The target is 3-isopropylmalate dehydratase from Mucilaginibacter.

Target sequence, possibly one domain of the protein: MEIMDLYGKKIKIIDLQLAILQADDFRHYQLNGSDKAEYNRQQQAYWEDIYIKLMLLEQQQDNHETEKLD

Starting nanobody, numbered sequentially along the chain: QVQLQESGGGTVQPGGSLKLSCSAAPEYFKLLILVGWFRQAPGQEREFVAGISWIGGSTYYADSVKGRFTISRDNAMNAVYLQMNSVKAEDTAVYYCAAAPIFTDPRDPEQYFYWGQGTQVTVSS

In silico complex, binder last:
């Protein structure tokens, strides 16, 4: 399964739950120092986008599995 | 931006050993979930050599280097190492360190986010 990032990179997702945990860590990570504020904003925006896409994939996967059990 | 720095390249005799290092600043290194080594000889495409996942410590090797090369990770030193033993002439190449912050296909160079500039390894008598 794949997602596309903000810049058009296709990312292969081998383990969805692991990828969600990793994106959650990155979207919260901040470097210390006032001179890092712009870097932190850019990184948080990037990984927030990844996190949202992964959460949507998880929701679609859960709905798909529920439909199979019908 | 994450910057990877390779070191340890050089000239080594056939059957000899060499240890390559790949490092990043401490604040970035701990978030590099997958680190891999690739190599490129003149006139050839870049090929996968070895990879290591931070989660579970799983290692991955190209068939051509299994039993001869060992990849390892030292979080205290913020570095990944490639121990090259029993080197052969066909191991001559520029070796590149690459990393990804998400676990993905370790053998696919397009899945890696960050690349070093490369270090030359030359196996010659």
């Amino acid at each position: 399964m794949e997602i596309m990032d903000l810049y058009g990179k296709k990312i292969k997702i081998i383990d969805l739950q692991l990828a969600i945990l990793q994106a959650d860590d990155f979207r919260h990570y901040q470097l210390n120092g006032s001179d890092k504020a712009e870097y932190n904003r850019q990184q948080q925006a990037y990984w927030e986008d990844i996190y949202i896409k992964l959460m949507l994939l998880e929701q679609q996967q859960d709905n798909h599995e529920t439909e199979k059990l019908d | 931006q994450v910057q990877l720095q390779e070191s340890g390249g050089g000239t080594v005799q056939p059957g000899g050993s060499l240890k390559l290092s790949c490092s990043a600043a401490p604040e970035y290194f701990k978030l590099l979930i997958l680190v891999g080594w690739f190599r490129q000889a003149p006139g050839q495409e870049r090929e996968f050599v070895a990879g290591i996942s931070w989660i579970g410590g799983s290692t991955y090797y190209a068939d051509s280097v299994k039993g001869r090369f060992t990849i390892s990770r030292d979080n205290a030193m913020n570095a990944v190492y490639l121990q090259m033993n029993s080197v052969k002439a066909e191991d001559t190449a520029v070796y590149y360190c690459a990393a990804a912050p998400i676990f993905t296909d370790p053998r696919d160079p397009e899945q890696y986010f960050y690349w070093g500039q490369g270090t030359q390894v030359t196996v010659s008598s």

All structures and binding outcomes here are computational predictions, and none comes from an experiment.

## Mutant 1: positions 33 and 103

The binder takes two swaps, I to L at position 33 in CDR1 and F to P at position 103 in CDR3, and predicted binding is improved. I33 rests against target Q22, whereas L33 only grazes L18 and Q22. F103 contacts target I14, L18 and Q22, while P103 sits against D15, L18 and A19 and forms a backbone-to-backbone hydrogen bond with I14. Proline may hold the loop in a shape that suits this surface, although the two effects cannot be separated here. Both swaps enter the baseline, the design from which the next mutant is made.

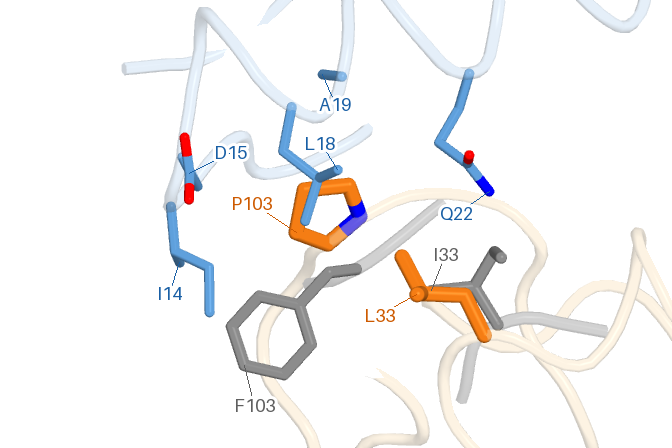
I to L at position 33 and F to P at position 103 near target I14, D15, L18, A19 and Q22, with old side chains gray, new ones orange and target residues blue. In every panel, a dashed line is a polar contact in that particular model; the text follows the consensus of the predictions, so the two can differ.

## Mutant 2: positions 103 and 105

Combining P to Y at position 103 with D to Q at position 105 is predicted to be deleterious. Y103 reaches target I14 and Q22 but gives up proline's contacts with D15, L18 and A19. Uncharged Q105 touches target K12 and I14 but cannot keep aspartate's salt bridge to K12. Either loss may contribute, and the baseline stands.

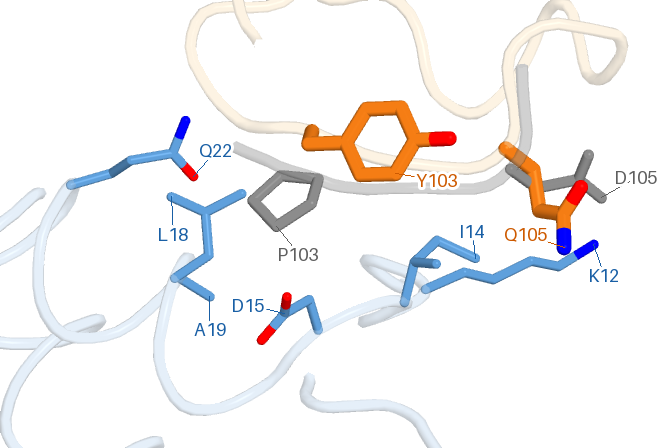
P to Y at position 103 and D to Q at position 105, with target K12, I14, D15, L18, A19 and Q22.

## Mutant 3: position 113

Swapping F to D at position 113 in CDR3 sharply reduces predicted binding. F113 lies against target K9, I11, Y46 and W47, a largely hydrophobic patch. The mutant has no reliable modelled complex, but a small, charged aspartate would probably cover this patch poorly and be costly to bury.

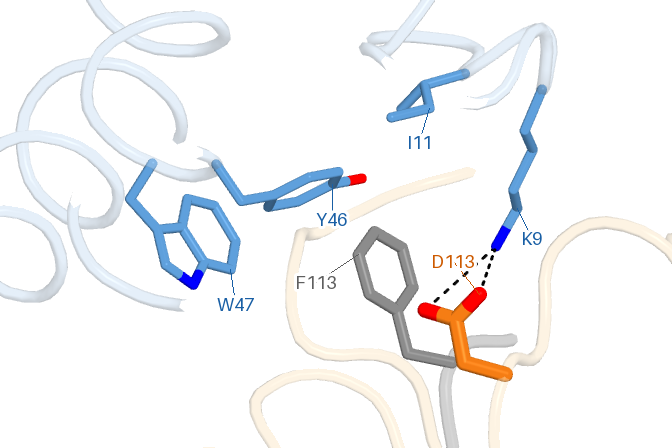
F to D at position 113, with target K9, I11, Y46 and W47.

## Mutant 4: positions 105 and 111

With D to Q at position 105 and Q to R at position 111, predicted binding is greatly reduced. In the baseline, D105 pairs with target K12, and Q111 hydrogen bonds to the target backbone at K10 and K12. The mutant cannot be placed with confidence. Removing a negative charge and adding a positive one plausibly suits this lysine-rich strand poorly, though neither swap is isolated.

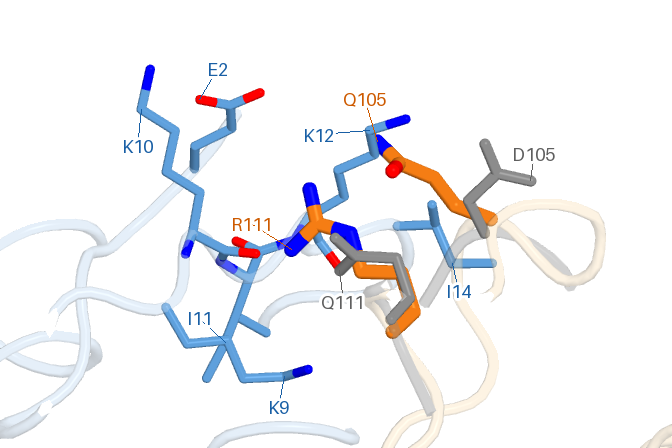
D to Q at position 105 and Q to R at position 111, overlaid on the earlier pose near target K9, K10, I11 and K12.

## Mutant 5: position 101

P to M at position 101 in CDR3 reduces predicted binding. Methionine keeps proline's contacts with target F26 and W47 and its backbone hydrogen bond to Q22. However, neighbouring binder I102 loses target I11 and W47, and CDR1 contacts shift. The longer, more flexible residue may disturb how the surrounding loop sits.

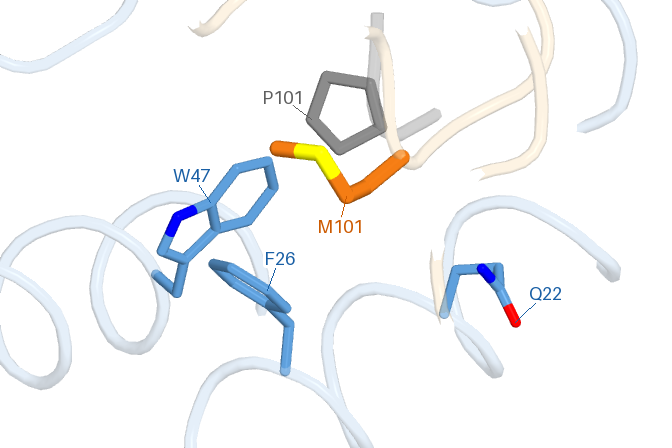
P to M at position 101, with target Q22, F26 and W47.

## Mutant 6: position 104

The swap of T to S at position 104 in CDR3 is predicted to be strongly deleterious. T104 hydrogen bonds to the backbone of target K12, while the mutant's contacts are uncertain. Serine keeps the hydroxyl but lacks the methyl group, which suggests that threonine's bulk or branching matters.

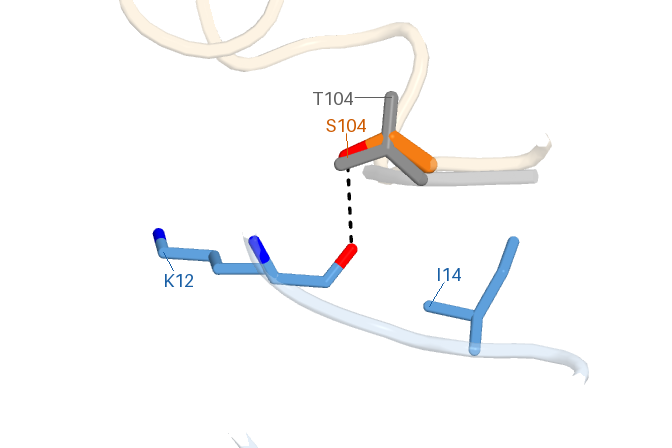
T to S at position 104, with target K12 and I14.

## Mutant 7: position 101

P to Y at position 101 leaves predicted binding much reduced. The compact proline ring fits against target F26 and W47, where a bulky tyrosine may lack room. This remains an inference, as no dependable binding mode emerges.

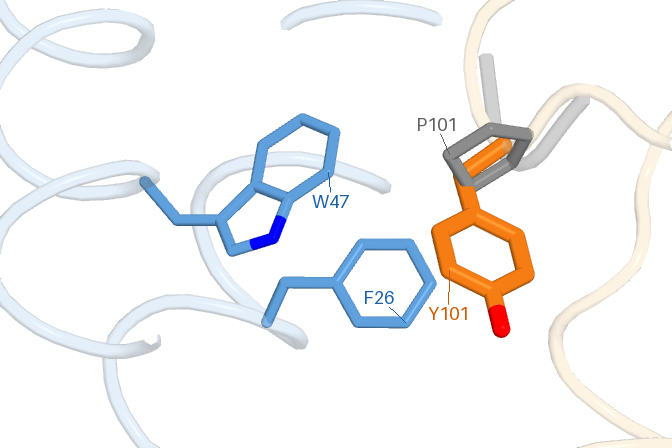
P to Y at position 101, with target F26 and W47.

## Mutant 8: position 103

Changing P to L at position 103 is predicted to be deleterious. Leucine retains only target L18, losing D15, A19 and the backbone bond with I14. This single swap suggests that proline's shape or rigidity offers something that hydrophobicity alone does not.

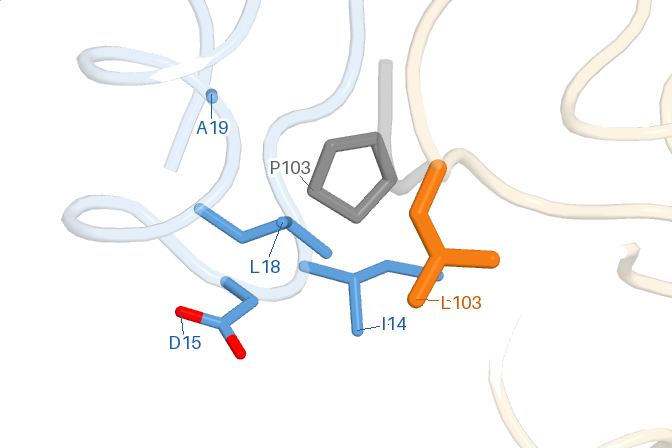
P to L at position 103, with target I14, D15, L18 and A19.

## Mutant 9: positions 112 and 113

Together, Y to W at position 112 and F to W at position 113 greatly reduce predicted binding. Y112 makes a backbone hydrogen bond with target K9, and F113 covers the patch around target Y46 and W47. The larger rings may not fit there, but the complex is too uncertain to show this, and either swap could be responsible.

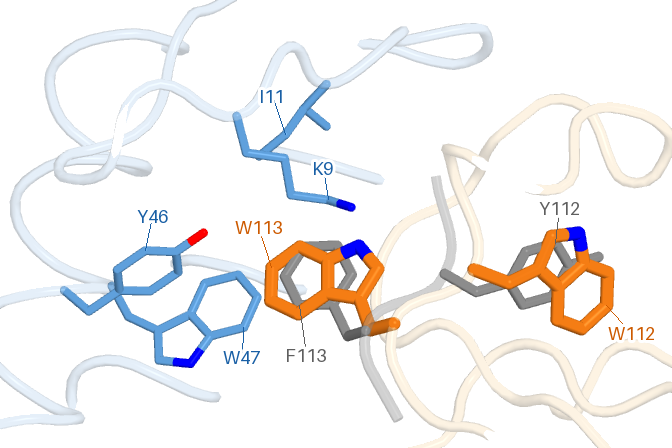
Y to W at position 112 and F to W at position 113, with target K9, I11, Y46 and W47.

## Mutant 10: position 104

T to V at position 104 is predicted to be beneficial and joins the baseline. Valine gives up the hydrogen bond to target K12 and only brushes I11, K12 and I14, while binder D105 and D108 lose their salt bridges to K12. These contacts do not explain the gain. Given the serine result, a branched side chain appears to matter more than a hydroxyl.

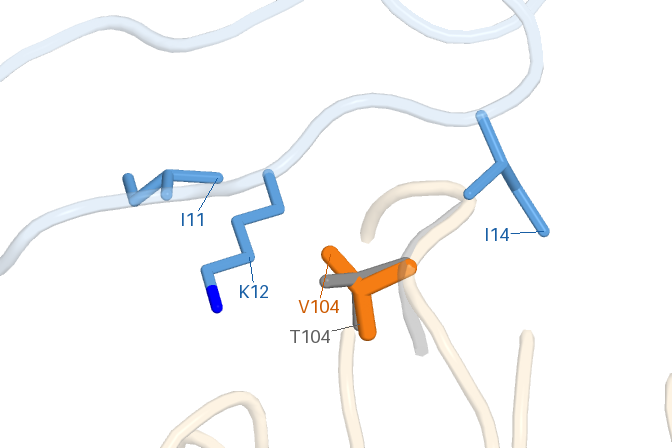
T to V at position 104, with target I11, K12 and I14.

## Mutant 11: positions 103 and 104

Pairing P to R at position 103 with V to P at position 104 is predicted to be highly deleterious. The swaps remove both the ring seated against target D15, L18 and A19 and the branched residue beside it. Shifting the proline may also distort the loop, although no trustworthy complex is available to confirm it.

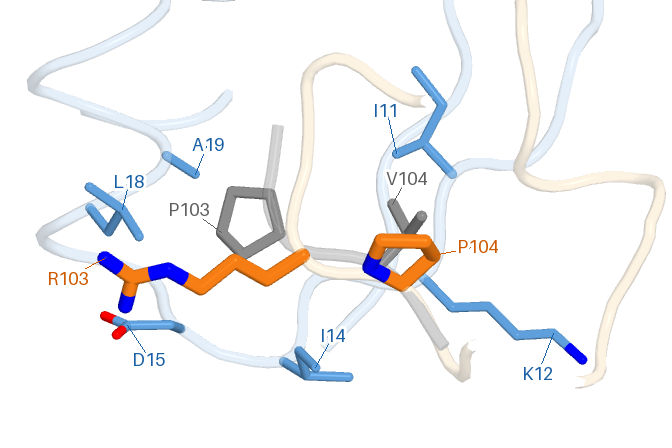
P to R at position 103 and V to P at position 104, overlaid on the earlier pose near target I11, K12, I14, D15, L18 and A19.

## Mutant 12: position 27

With E to G at position 27 in CDR1, predicted binding is improved. E27 contacts target L31 and makes a backbone hydrogen bond with Y29, whereas glycine scarcely reaches Y29. Binder Y28 now meets target F26 and Y29, and binder L31 also gains Y29. Glycine may let CDR1 settle onto these aromatic rings, outweighing the loss of binder K30's salt bridge to target D25 and binder P103's bond to target I14. The swap is carried forward.

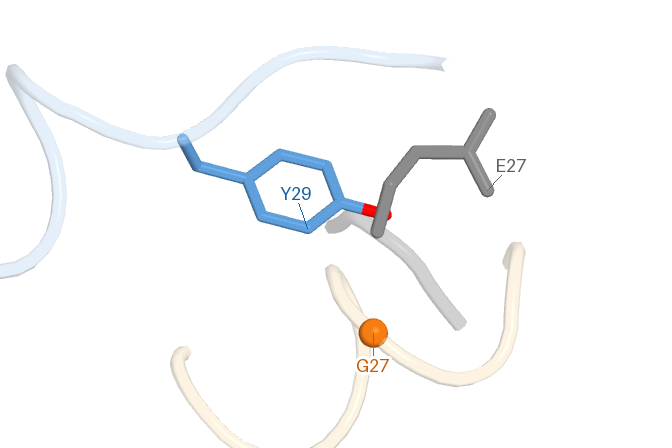
E to G at position 27 beside target Y29, with the old binder overlaid on the new pose.

## Mutant 13: position 27

G to K at position 27 strongly reduces predicted binding. Lysine restores the backbone bond to target Y29, and the polar links to target D25 and I14 return. However, binder Y28 and L31 lose their newly gained aromatic contacts, which appear to be worth more. Lysine's positive charge may add to the penalty, though the contacts do not show this.

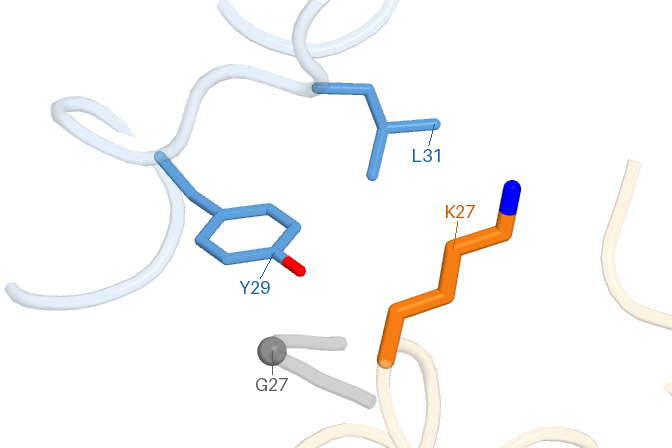
G to K at position 27, with target Y29 and L31.

## Mutant 14: positions 101 and 114

After P to Y at position 101 and Y to I at position 114, predicted binding is severely reduced. In the baseline, Y114 in CDR3 lies against target F26 and Q43 and hydrogen bonds to Q43 and W47. The mutant's placement is unresolved, but isoleucine has neither a ring nor a hydroxyl to offer. Since tyrosine at position 101 is already very unfavorable in mutant 7, the cost of isoleucine is unknown.

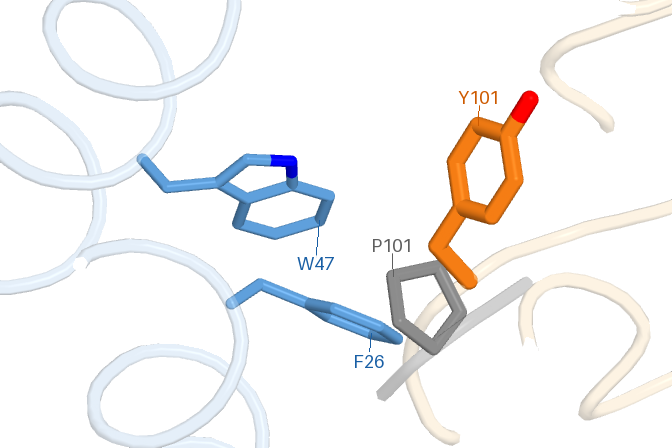
P to Y at position 101, with target F26 and W47.

## Mutant 15: position 105

D to S at position 105 is predicted to be neutral. Both residues make only glancing contact with target I14. The salt bridge to target K12 is already absent, so removing the charge probably costs little. The baseline keeps aspartate.

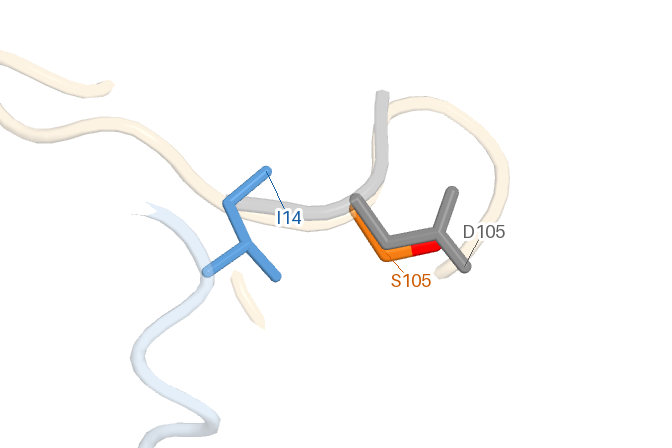
D to S at position 105, with target I14.

## Mutant 16: position 28

Swapping Y to F at position 28 in CDR1 improves predicted binding. The ring stays against target F26 and Y29 but loses target L31 and the backbone bond to Y29, while binder framework residue Q3 gains a hydrogen bond to target Y39. Dropping the hydroxyl may make the ring easier to bury on this aromatic surface. F28 enters the baseline.

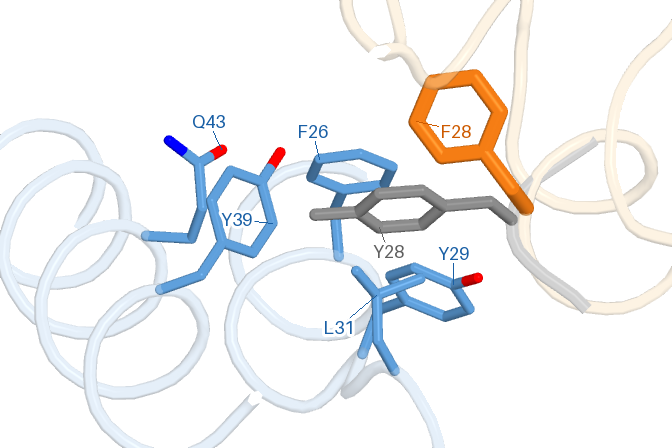
Y to F at position 28, with target F26, Y29, L31, Y39 and Q43.

## Mutant 17: position 112

Y to H at position 112 leaves predicted binding essentially unchanged. The backbone hydrogen bond with target K9 gives way to a marginal contact, suggesting that this bond contributes little. Tyrosine is retained.

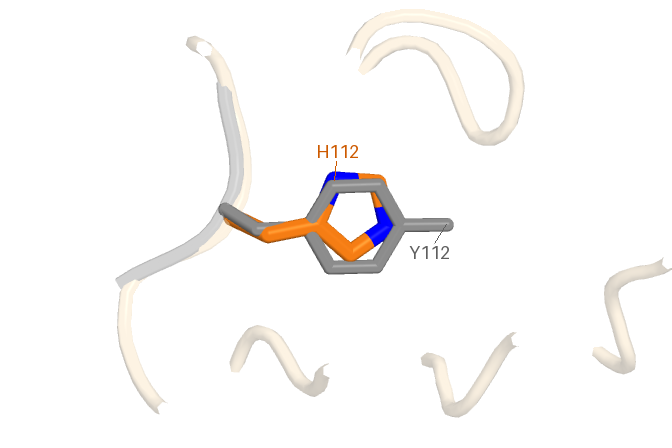
Y to H at position 112, with no target residue near enough to be drawn.

## Final design

The best design is mutant 16, whose predicted binding is greatly improved over the start, with a confidently modelled interface. It carries G27, F28, L33, P103 and V104.

Final sequence: QVQLQESGGGTVQPGGSLKLSCSAAPGFFKLLLLVGWFRQAPGQEREFVAGISWIGGSTYYADSVKGRFTISRDNAMNAVYLQMNSVKAEDTAVYYCAAAPIPVDPRDPEQYFYWGQGTQVTVSS

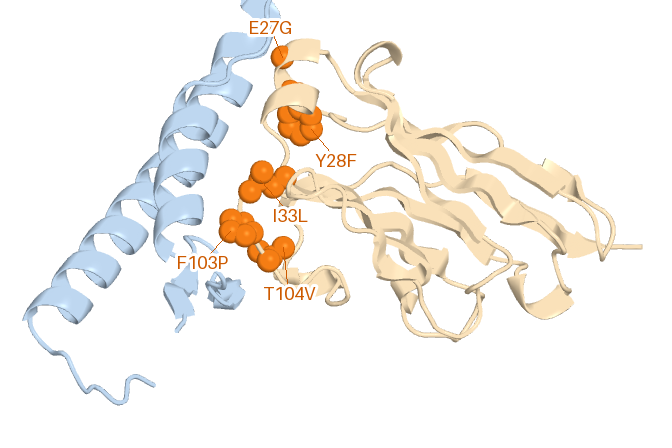
The final complex, with the target pale blue, the binder pale orange and side chains that differ from the start as orange spheres.

## What the predictions favor

The predictions favor a binder that fits closely against the target's hydrophobic and aromatic surfaces. In CDR3, this means proline at position 101 against target F26 and W47, proline at 103 against D15, L18 and A19, a small branched residue at 104, preferably valine, and phenylalanine at 113 against I11, Y46 and W47. Binder I102 adds nonpolar contact, while Q111 and Y114 supply hydrogen bonds, although none of these is tested alone. In CDR1, glycine at 27 and phenylalanine at 28 are favored beside target F26 and Y29.

Serine at binder position 105 and histidine at 112 are tolerated, and several salt bridges are lost in mutants with improved predicted binding. The predictions argue against larger residues in place of either proline, serine at 104, aspartate at 113 and lysine at 27. On the weaker evidence of paired swaps, they also disfavor tryptophans at 112 and 113 and a more positive charge facing the target's lysine-rich strand.